The target is a DUF4314 domain-containing protein from a Deltaproteobacteria bacterium.

Target sequence: MTIDTTKRGLRCRAKKTLRAHEATIEADTQGTVVHEVDNLDRRMILVKWDNDASLYVFPEEIEIVGDE

Starting nanobody, numbered sequentially along the chain: QVQLVETGGGLVQAGGSLRLSCAASGNISDFMLMGWFRQAPGKQRELVAAITDYGSARYADSVKGRFTISRDNTKGSVYLQMNSLKPEDTAVYYCAAVPRRPSDENSLYWGRGTQVTVSS

Co-folded model of the target and the binder:
């Protein structure tokens, strides 16, 4: 597994509600990209959300906020 | 702690079919990715198929058209329907799952495998 930190620090927003064990990220919640990895032939993005949860998401589940 | 348990392996004649199942123990069913790997003796483990929690599947070229992956998100289960089996499909098949909430940066859960043997 190769960790890609190229986009670390970019701000993003959830495009839909994301549910995980003991954590829910509601649509439009913002967060900060921590890193990206490929796993099982899919790109995944780890985001630290502003509600203090960290979850992996697929690229299509977020949008980058602002320019960088 | 999450454990993945594979079932459905066995011995089958070439041209036959098998259905593998994999279930997660415990209360965790929110896997963003689930899939199957296989490893034949003396060979590297290879990805066979993977499926996202929204149902998008991908397959190795060697199994396209013969194998179908599916999952039940409410149970945290993944299945592999294997049709038109060939002797070269003989391997130990491993279930794998990736949770959305990592316990560390490299969390990937593995099953202990189930043997599939295809006789000619």

Every structure and binding outcome described here is a computed prediction, not a measurement.

What's the verdict on A57Y with P102S? Unfavourable, with far weaker predicted binding, so the starting design remains the incumbent, the best so far. The binder's Pro102, in CDR3, rests against target Leu46 and Tyr56, while its Ala57, in CDR2, only grazes target Arg42. The mutant cannot be placed reliably on the target. Serine may suit that hydrophobic patch poorly, or tyrosine may crowd CDR2.

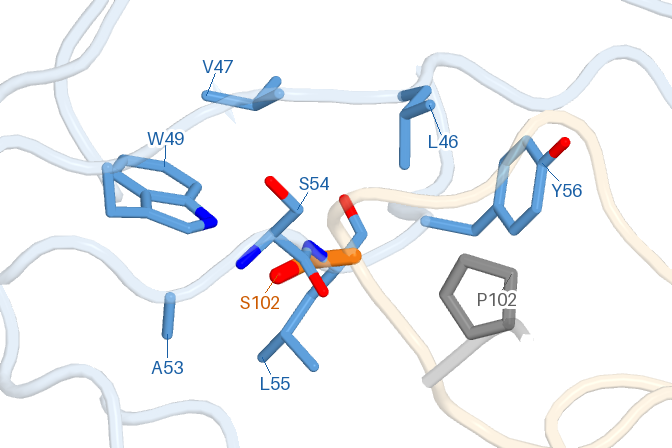
P102S laid onto the earlier pose near target Leu46 and Tyr56, with the old side chain gray, the new one orange and target residues blue. Dashes in these pictures mark polar contacts in a single prediction; the text follows the consensus of the predictions, so the two can differ.

Compared with the incumbent, does the R58Y and R101H mutant have better predicted binding? No, it declines sharply, and no convincing pose emerges. In the incumbent, CDR2's Arg58 forms a salt bridge with target Asp41 and hydrogen-bonds to its backbone, while CDR3's Arg101 lies against target Leu55. Tyrosine cannot supply that charge pairing, a plausible cost, though the swaps are not tested separately.

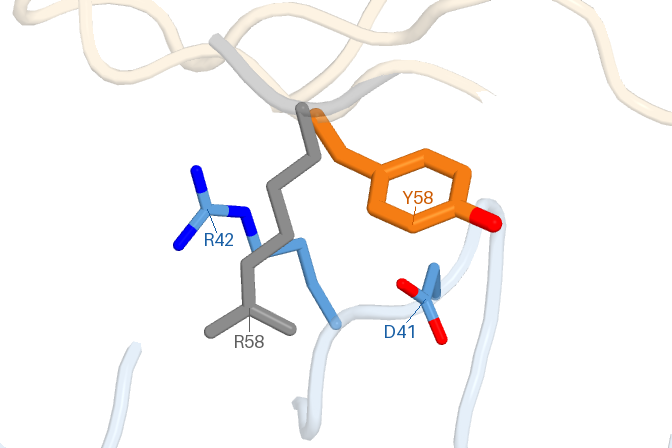
R58Y laid onto the earlier pose beside target Asp41 and Arg42.

Suppose you need a binder at least as good as the incumbent: does E105L with L108R clear that bar? No, it is predicted to fall far short. Both CDR3 swaps find partners, with Leu105 meeting target Met1, and Arg108 touching target Leu40 and hydrogen-bonding to the Asp38 backbone. But the pose shifts, and CDR1 loses contacts with target Ala20 and His21. New contacts may be worth little if the whole binder moves to make them.

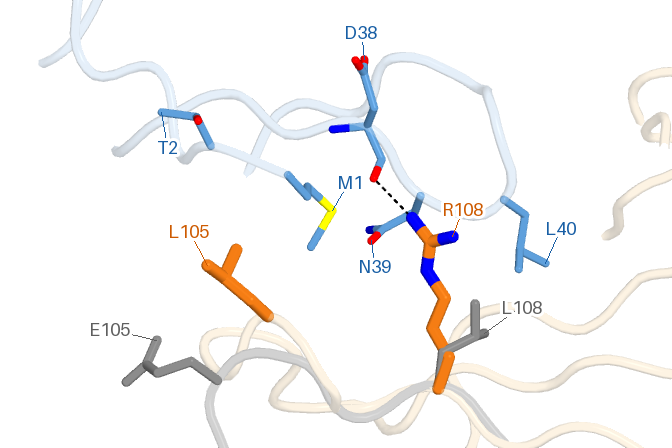
E105L and L108R near target Met1, Asp38 and Leu40, with the old binder laid onto the new pose.

How do D30G, Y54H and R101H affect binding strength? It is predicted to be about the same, and the incumbent stays. In CDR1, glycine gives up Asp30's contacts with target Ala20 and His21. In CDR2, His54 still leans on target Phe58 but lacks tyrosine's hydrogen bond to Glu60, and the binder's His101 only skims target Leu55 and its neighbours. The lost contacts appear dispensable, at least in this combination.

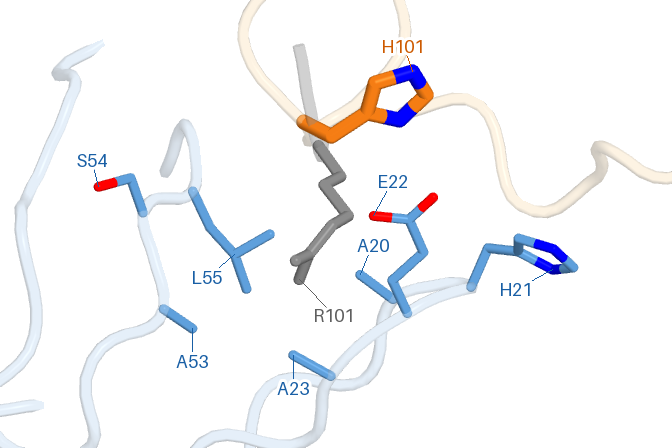
R101H near target Glu22, Ser54 and Leu55.

What's the verdict on D30E with Y54R? Strongly unfavourable in the prediction, with no dependable pose. The binder's Asp30, which hydrogen-bonds to the backbone of target His21, gives way to a longer acid. Its Tyr54 trades the ring that meets target Phe58 for a flexible, charged chain. Since glycine and histidine are tolerated at these positions, the trouble may be the added length or the missing ring.

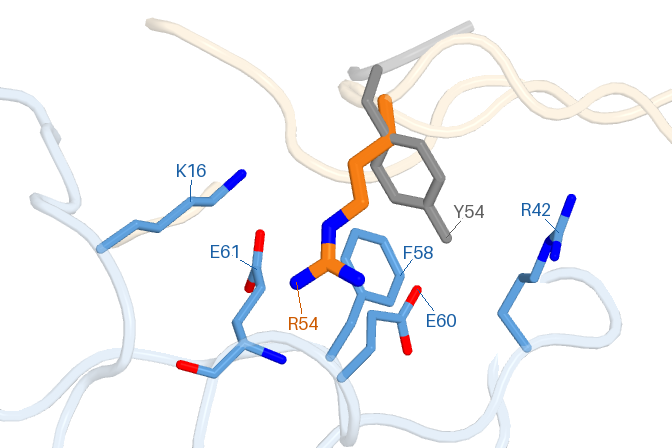
Y54R laid onto the earlier pose near target Phe58, Glu60 and Glu61.

Does the R100I and E105D mutant improve on the incumbent? No, predicted binding declines steeply, and its placement is uncertain. CDR3's Arg100 pairs backbone to backbone with target Tyr56 and forms a salt bridge with Glu61, whereas the binder's Glu105 has no lasting partner. Isoleucine removes the charge and branches close to the backbone, which could disturb both interactions, although an effect of E105D cannot be excluded.

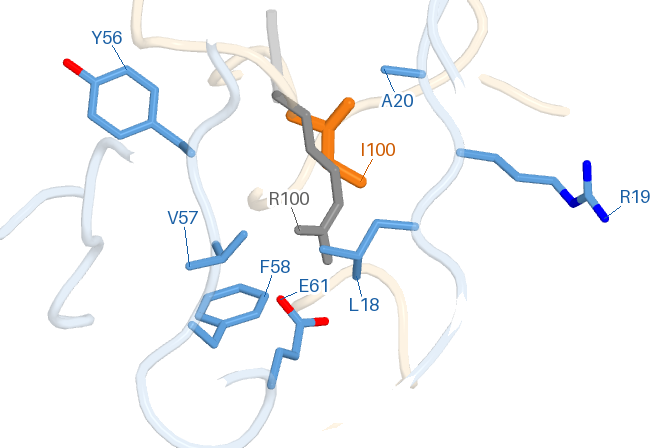
R100I laid onto the earlier pose near target Tyr56, Phe58 and Glu61.

Is I28L with S29E at least as good as the incumbent? Yes, it is predicted to surpass it, and both CDR1 swaps are carried forward. Where Ile28 rests against target His21, Leu28 hydrogen-bonds to it through the binder's backbone, and position 29, previously without a steady partner, now brushes it. In CDR3, Pro102 gains contact with target Ser54, Ser107 with target Asn39 and Leu108 with target Leu40. Such distant gains suggest a better overall seating.

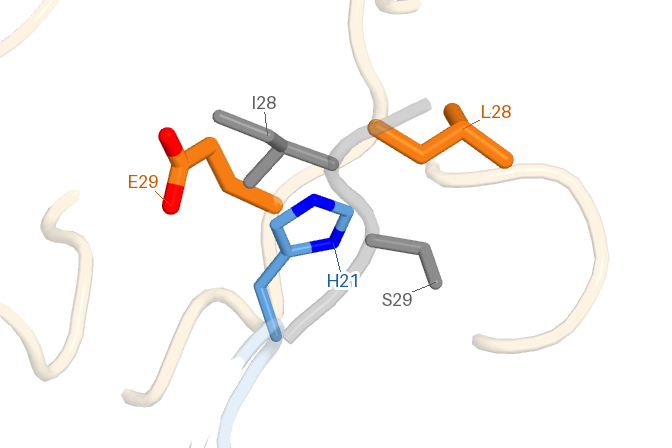
I28L and S29E beside target His21.

What do D30V and T52L do to binding strength? It decreases greatly in the prediction. The binder's Val30 loses aspartate's contacts with target Ala20 and His21, while Leu52 in CDR2 meets target Arg42 and Phe58 just as threonine does. Elsewhere, binder Leu33 leaves target Met44, and the new CDR3 contacts with target Ser54 and Asn39 disappear. Glycine at 30 sheds contacts without evident harm, so valine's branching or leucine's bulk may be unsettling the loops.

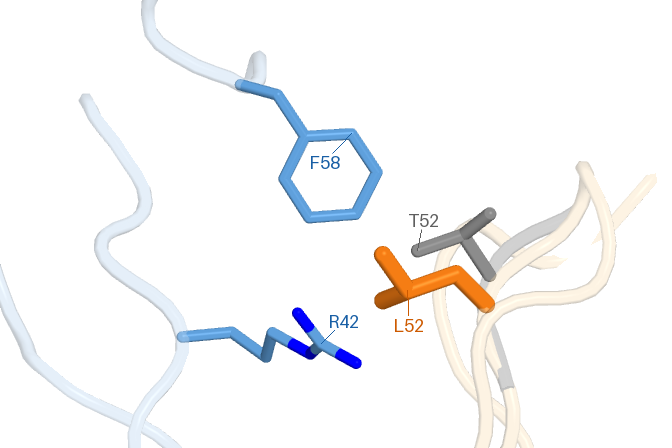
T52L against target Arg42 and Phe58.

What's the verdict on Y54A, A57D and R58D? Unfavourable, with much weaker modelled binding in a different pose. The binder's Tyr54 contacts with target Phe58 and Glu60 go, as does Arg58's salt bridge to target Asp41. Instead, Asp58 pairs with target Arg8, while Ala54 and Asp57 skim the target's N-terminus. Acids near target Asp41, together with the lost ring, plausibly make the original site unattractive.

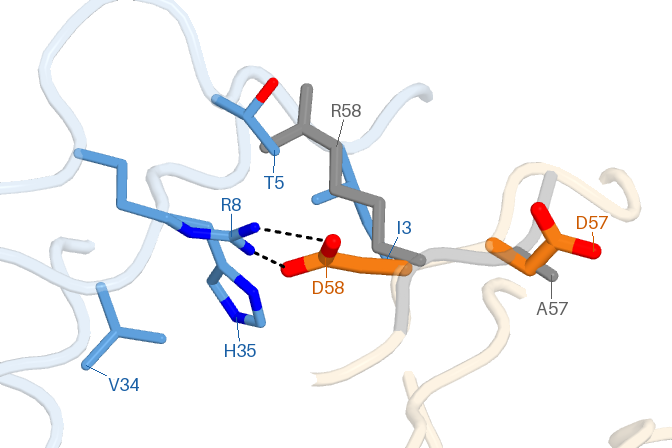
R58D and A57D near target Ile3, Arg8 and His35, with the old binder laid onto the new pose.

Set beside the incumbent, is the L33P, R101F and L108V mutant expected to bind better? No, far worse, and it finds no trustworthy pose. CDR1's Leu33 sits among target Asn39, Leu40, Arg42, Met44 and Phe58. The binder's Leu108 also covers target Leu40, while its Arg101 makes only glancing contacts. Proline could distort the backbone at this central spot and valine has less reach, but the three effects cannot be separated.

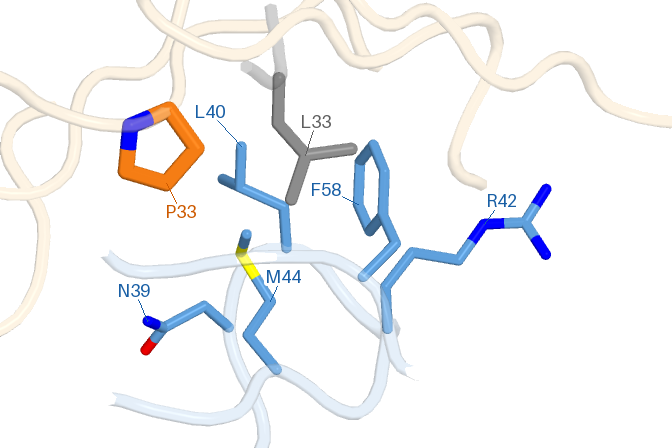
L33P among target Leu40, Arg42, Met44 and Phe58.

With the incumbent as the bar, does P99A with L108P clear it? Yes, predicted binding surpasses it, and this mutant becomes the incumbent. The contacts do not explain why: binder position 99 still grazes target Tyr56, and position 108 still rests on target Leu40. Proline restricts the backbone, so removing one and adding another may favour a CDR3 shape that fits the target.

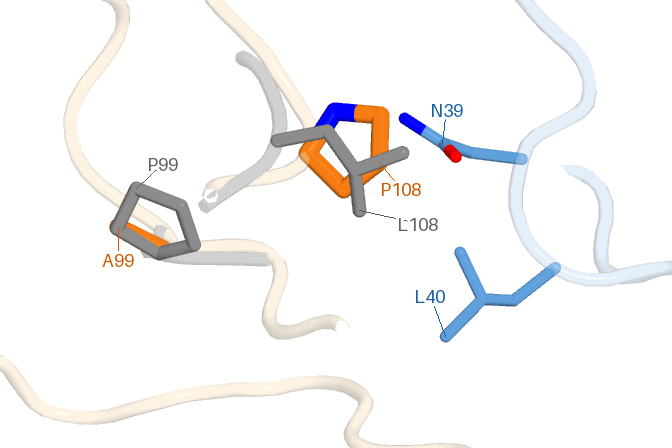
L108P and P99A with target Asn39 and Leu40.

What is the impact of D53I with R100Q? Predicted binding strength decreases sharply. In CDR2, Ile53 removes a negative charge close to target Glu61 and touches Ala20, which looks helpful. But the binder's Gln100 hydrogen-bonds to target Glu22 in place of arginine's bonds to Tyr56 and Glu61, and framework Leu47 loses target Leu40 and Asp41. Both mutants lacking Arg100 fare badly, suggesting an anchoring role, though neither changes it alone.

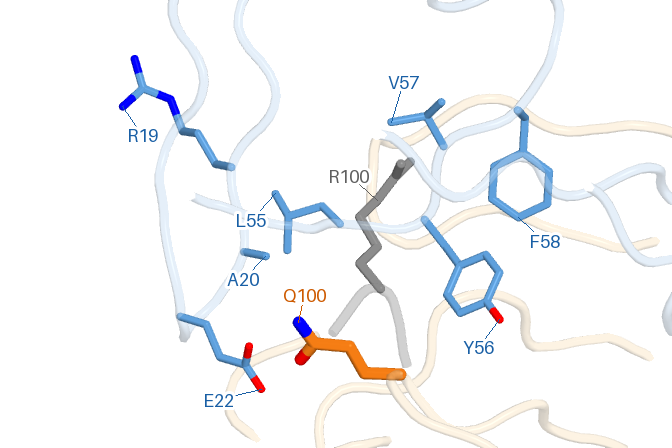
R100Q near target Glu22, Tyr56 and Phe58.

What's the verdict on L33A, A50V and V98I? Unfavourable, with weaker predicted binding. The binder's Ala33 hardly reaches target Leu40 and Phe58 and no longer meets Arg42 or Met44. CDR2's Val50, though larger than alanine, only brushes target Leu40, and CDR3's Ile98 keeps target Leu40 and Met44 but drops Asn39. Extra bulk nearby apparently does not replace leucine's fit in this largely hydrophobic patch.

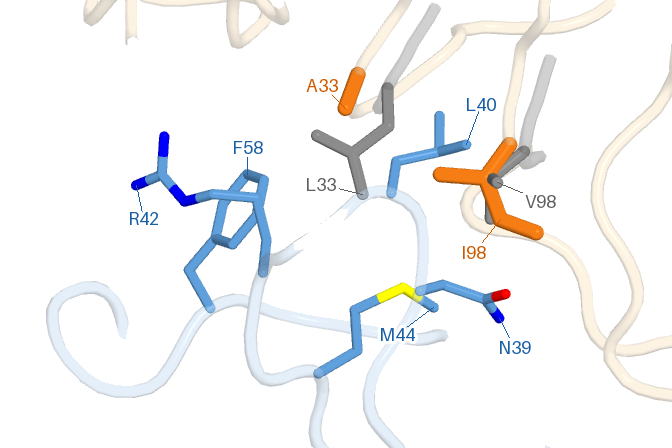
L33A and V98I facing target Leu40, Met44 and Phe58.

Does predicted binding improve with G35K, S56G and A96H? No, it declines a long way. Lys35 in CDR1 reaches target Asn39 and Leu40, yet binder Leu33 and Ala50 both lose their hold on that leucine. Gly56 in CDR2 lacks serine's hydrogen bonds to target Arg42, and His96 in CDR3 finds no stable partner. Large side chains may crowd the space around target Leu40, while glycine may loosen CDR2.

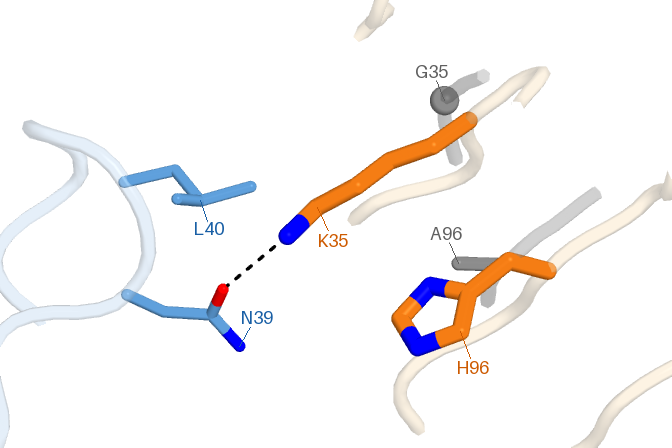
G35K and A96H near target Asn39 and Leu40.

Does L33I with A57P meet the incumbent's standard? Yes, it roughly matches it in the prediction, though the incumbent stays. The binder's Ile33 keeps leucine's contacts with target Leu40, Arg42, Met44 and Phe58, as suits a hydrophobic side chain of equal size. Its Pro57 grazes target Arg42 much as alanine does. Framework Leu47 slips off target Leu40 at no evident net cost.

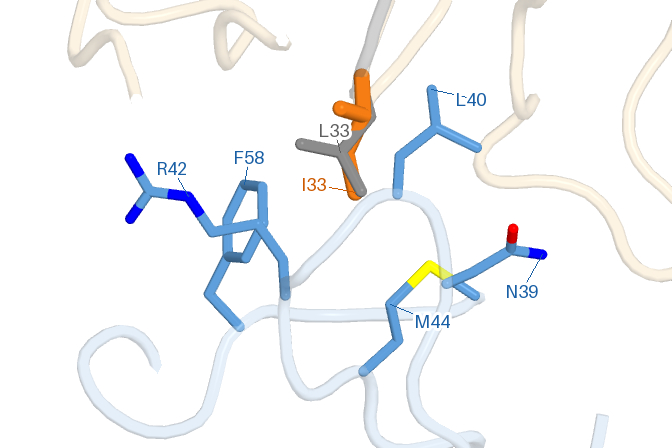
L33I among target Leu40, Arg42, Met44 and Phe58.

How does binding strength respond to L28P with M32L? It is predicted to decrease. In CDR1, Pro28 loses the backbone hydrogen bond to target His21, while Leu32 keeps methionine's target partners, Met44, Tyr56, Val57 and Phe58. Binder Leu47 and Val98 both leave target Leu40. Proline may constrain the loop awkwardly, or branched leucine may fit the same neighbours less snugly than flexible methionine.

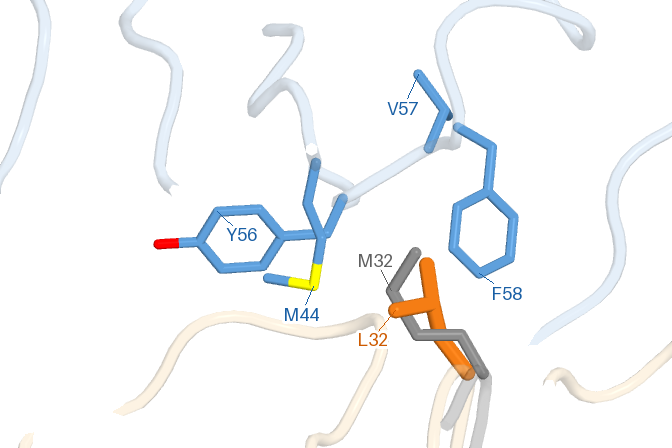
M32L against target Met44, Tyr56, Val57 and Phe58.

What's the verdict on Y54H with V98T? Unfavourable: computed binding weakens. This time the binder's His54 holds neither target Phe58 nor Glu60, and its Thr98 keeps target Asn39 and Met44 but loses Leu40. Threonine resembles valine in shape but brings a hydroxyl to a greasy surface. That may be the cost, or it may matter that histidine no longer reaches target Phe58 as it does in the earlier, neutral mutant.

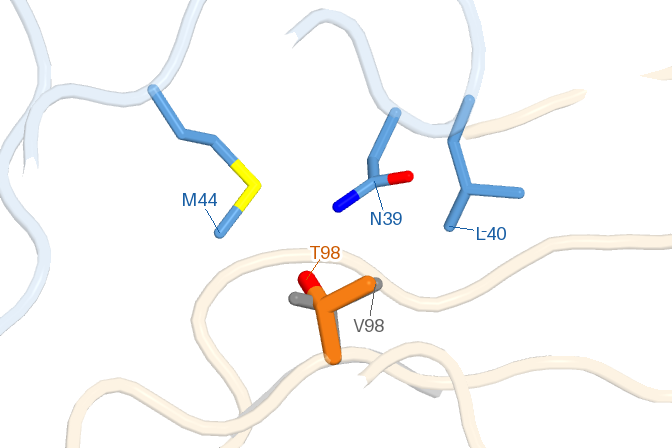
V98T beside target Asn39, Leu40 and Met44.

Compared with the incumbent, does the L33I, A99T and S107K mutant have better predicted binding? Yes, it improves, and all three swaps are kept. The binder's Ile33 holds the same partners as leucine. In CDR3, Thr99 brushes target Met44 rather than Tyr56, and Lys107 gives up serine's faint touch on target Met1. Some packing on target Ala20 and Leu40 is even lost, so the contacts leave this gain unexplained.

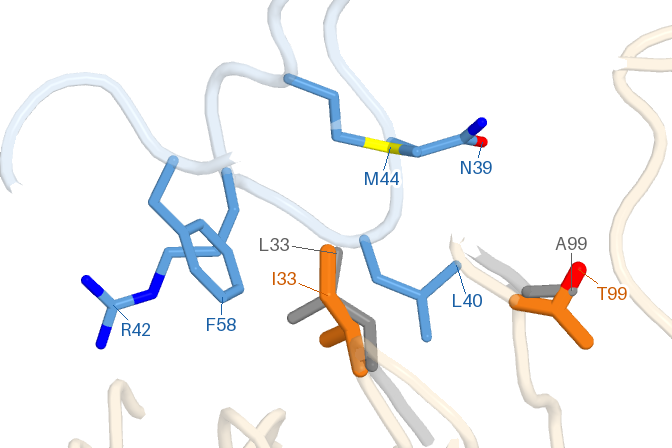
L33I and A99T near target Leu40, Met44 and Phe58.

If you need at least the incumbent's performance, will F31L with T52D do? Yes, it is predicted to be about level, though it is not carried forward. Position 31 in CDR1 has no steady partner either way. The binder's Asp52 gains a salt bridge with target Arg42, but its Ser56 loses the hydrogen bonds to that arginine, and its Tyr54 switches from target Glu60 to Lys16 and Glu61. The polar gains and losses seem to cancel.

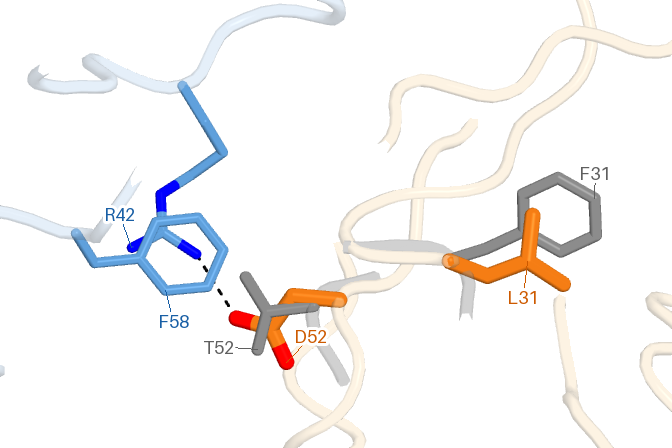
T52D and F31L with target Arg42 and Phe58.

The best design overall carries I28L, S29E, L33I, P99T, S107K and L108P. It is predicted to bind far better than the starting nanobody, with a confidently modelled interface.

Final sequence: QVQLVETGGGLVQAGGSLRLSCAASGNLEDFMIMGWFRQAPGKQRELVAAITDYGSARYADSVKGRFTISRDNTKGSVYLQMNSLKPEDTAVYYCAAVTRRPSDENKPYWGRGTQVTVSS

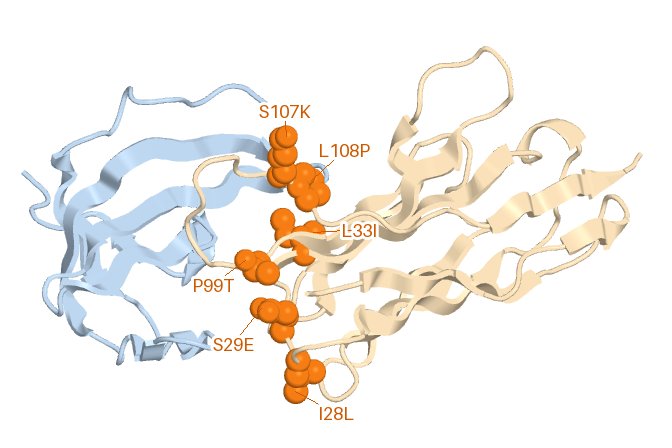
The whole final complex, with the target pale blue, the binder pale orange and the side chains that differ from the start as orange spheres.

Against this target, the predictions favour a hydrophobic centre covering target Leu40, Met44, Tyr56 and Phe58. On the binder, that means methionine at 32, leucine or isoleucine at 33 and valine at 98, with Phe37, Ala50 and Pro108 around target Leu40, Pro102 on target Leu46, and a ring at 54 that reaches target Phe58. Around this centre they favour matched polar partners: binder Arg58 for target Asp41, binder Ser56 for target Arg42, and binder Arg100 for target Glu61 and the Tyr56 backbone.

The predicted gains come from mutants that preserve this chemistry while adjusting CDR1 and CDR3, mostly at the edges of the interface. The predictions argue against replacing the binder's Arg58 or Arg100, putting alanine or proline at 33, making 98 polar, or adding bulk at 35 and 96. Because every mutant combines swaps, these preferences for individual positions remain inferences.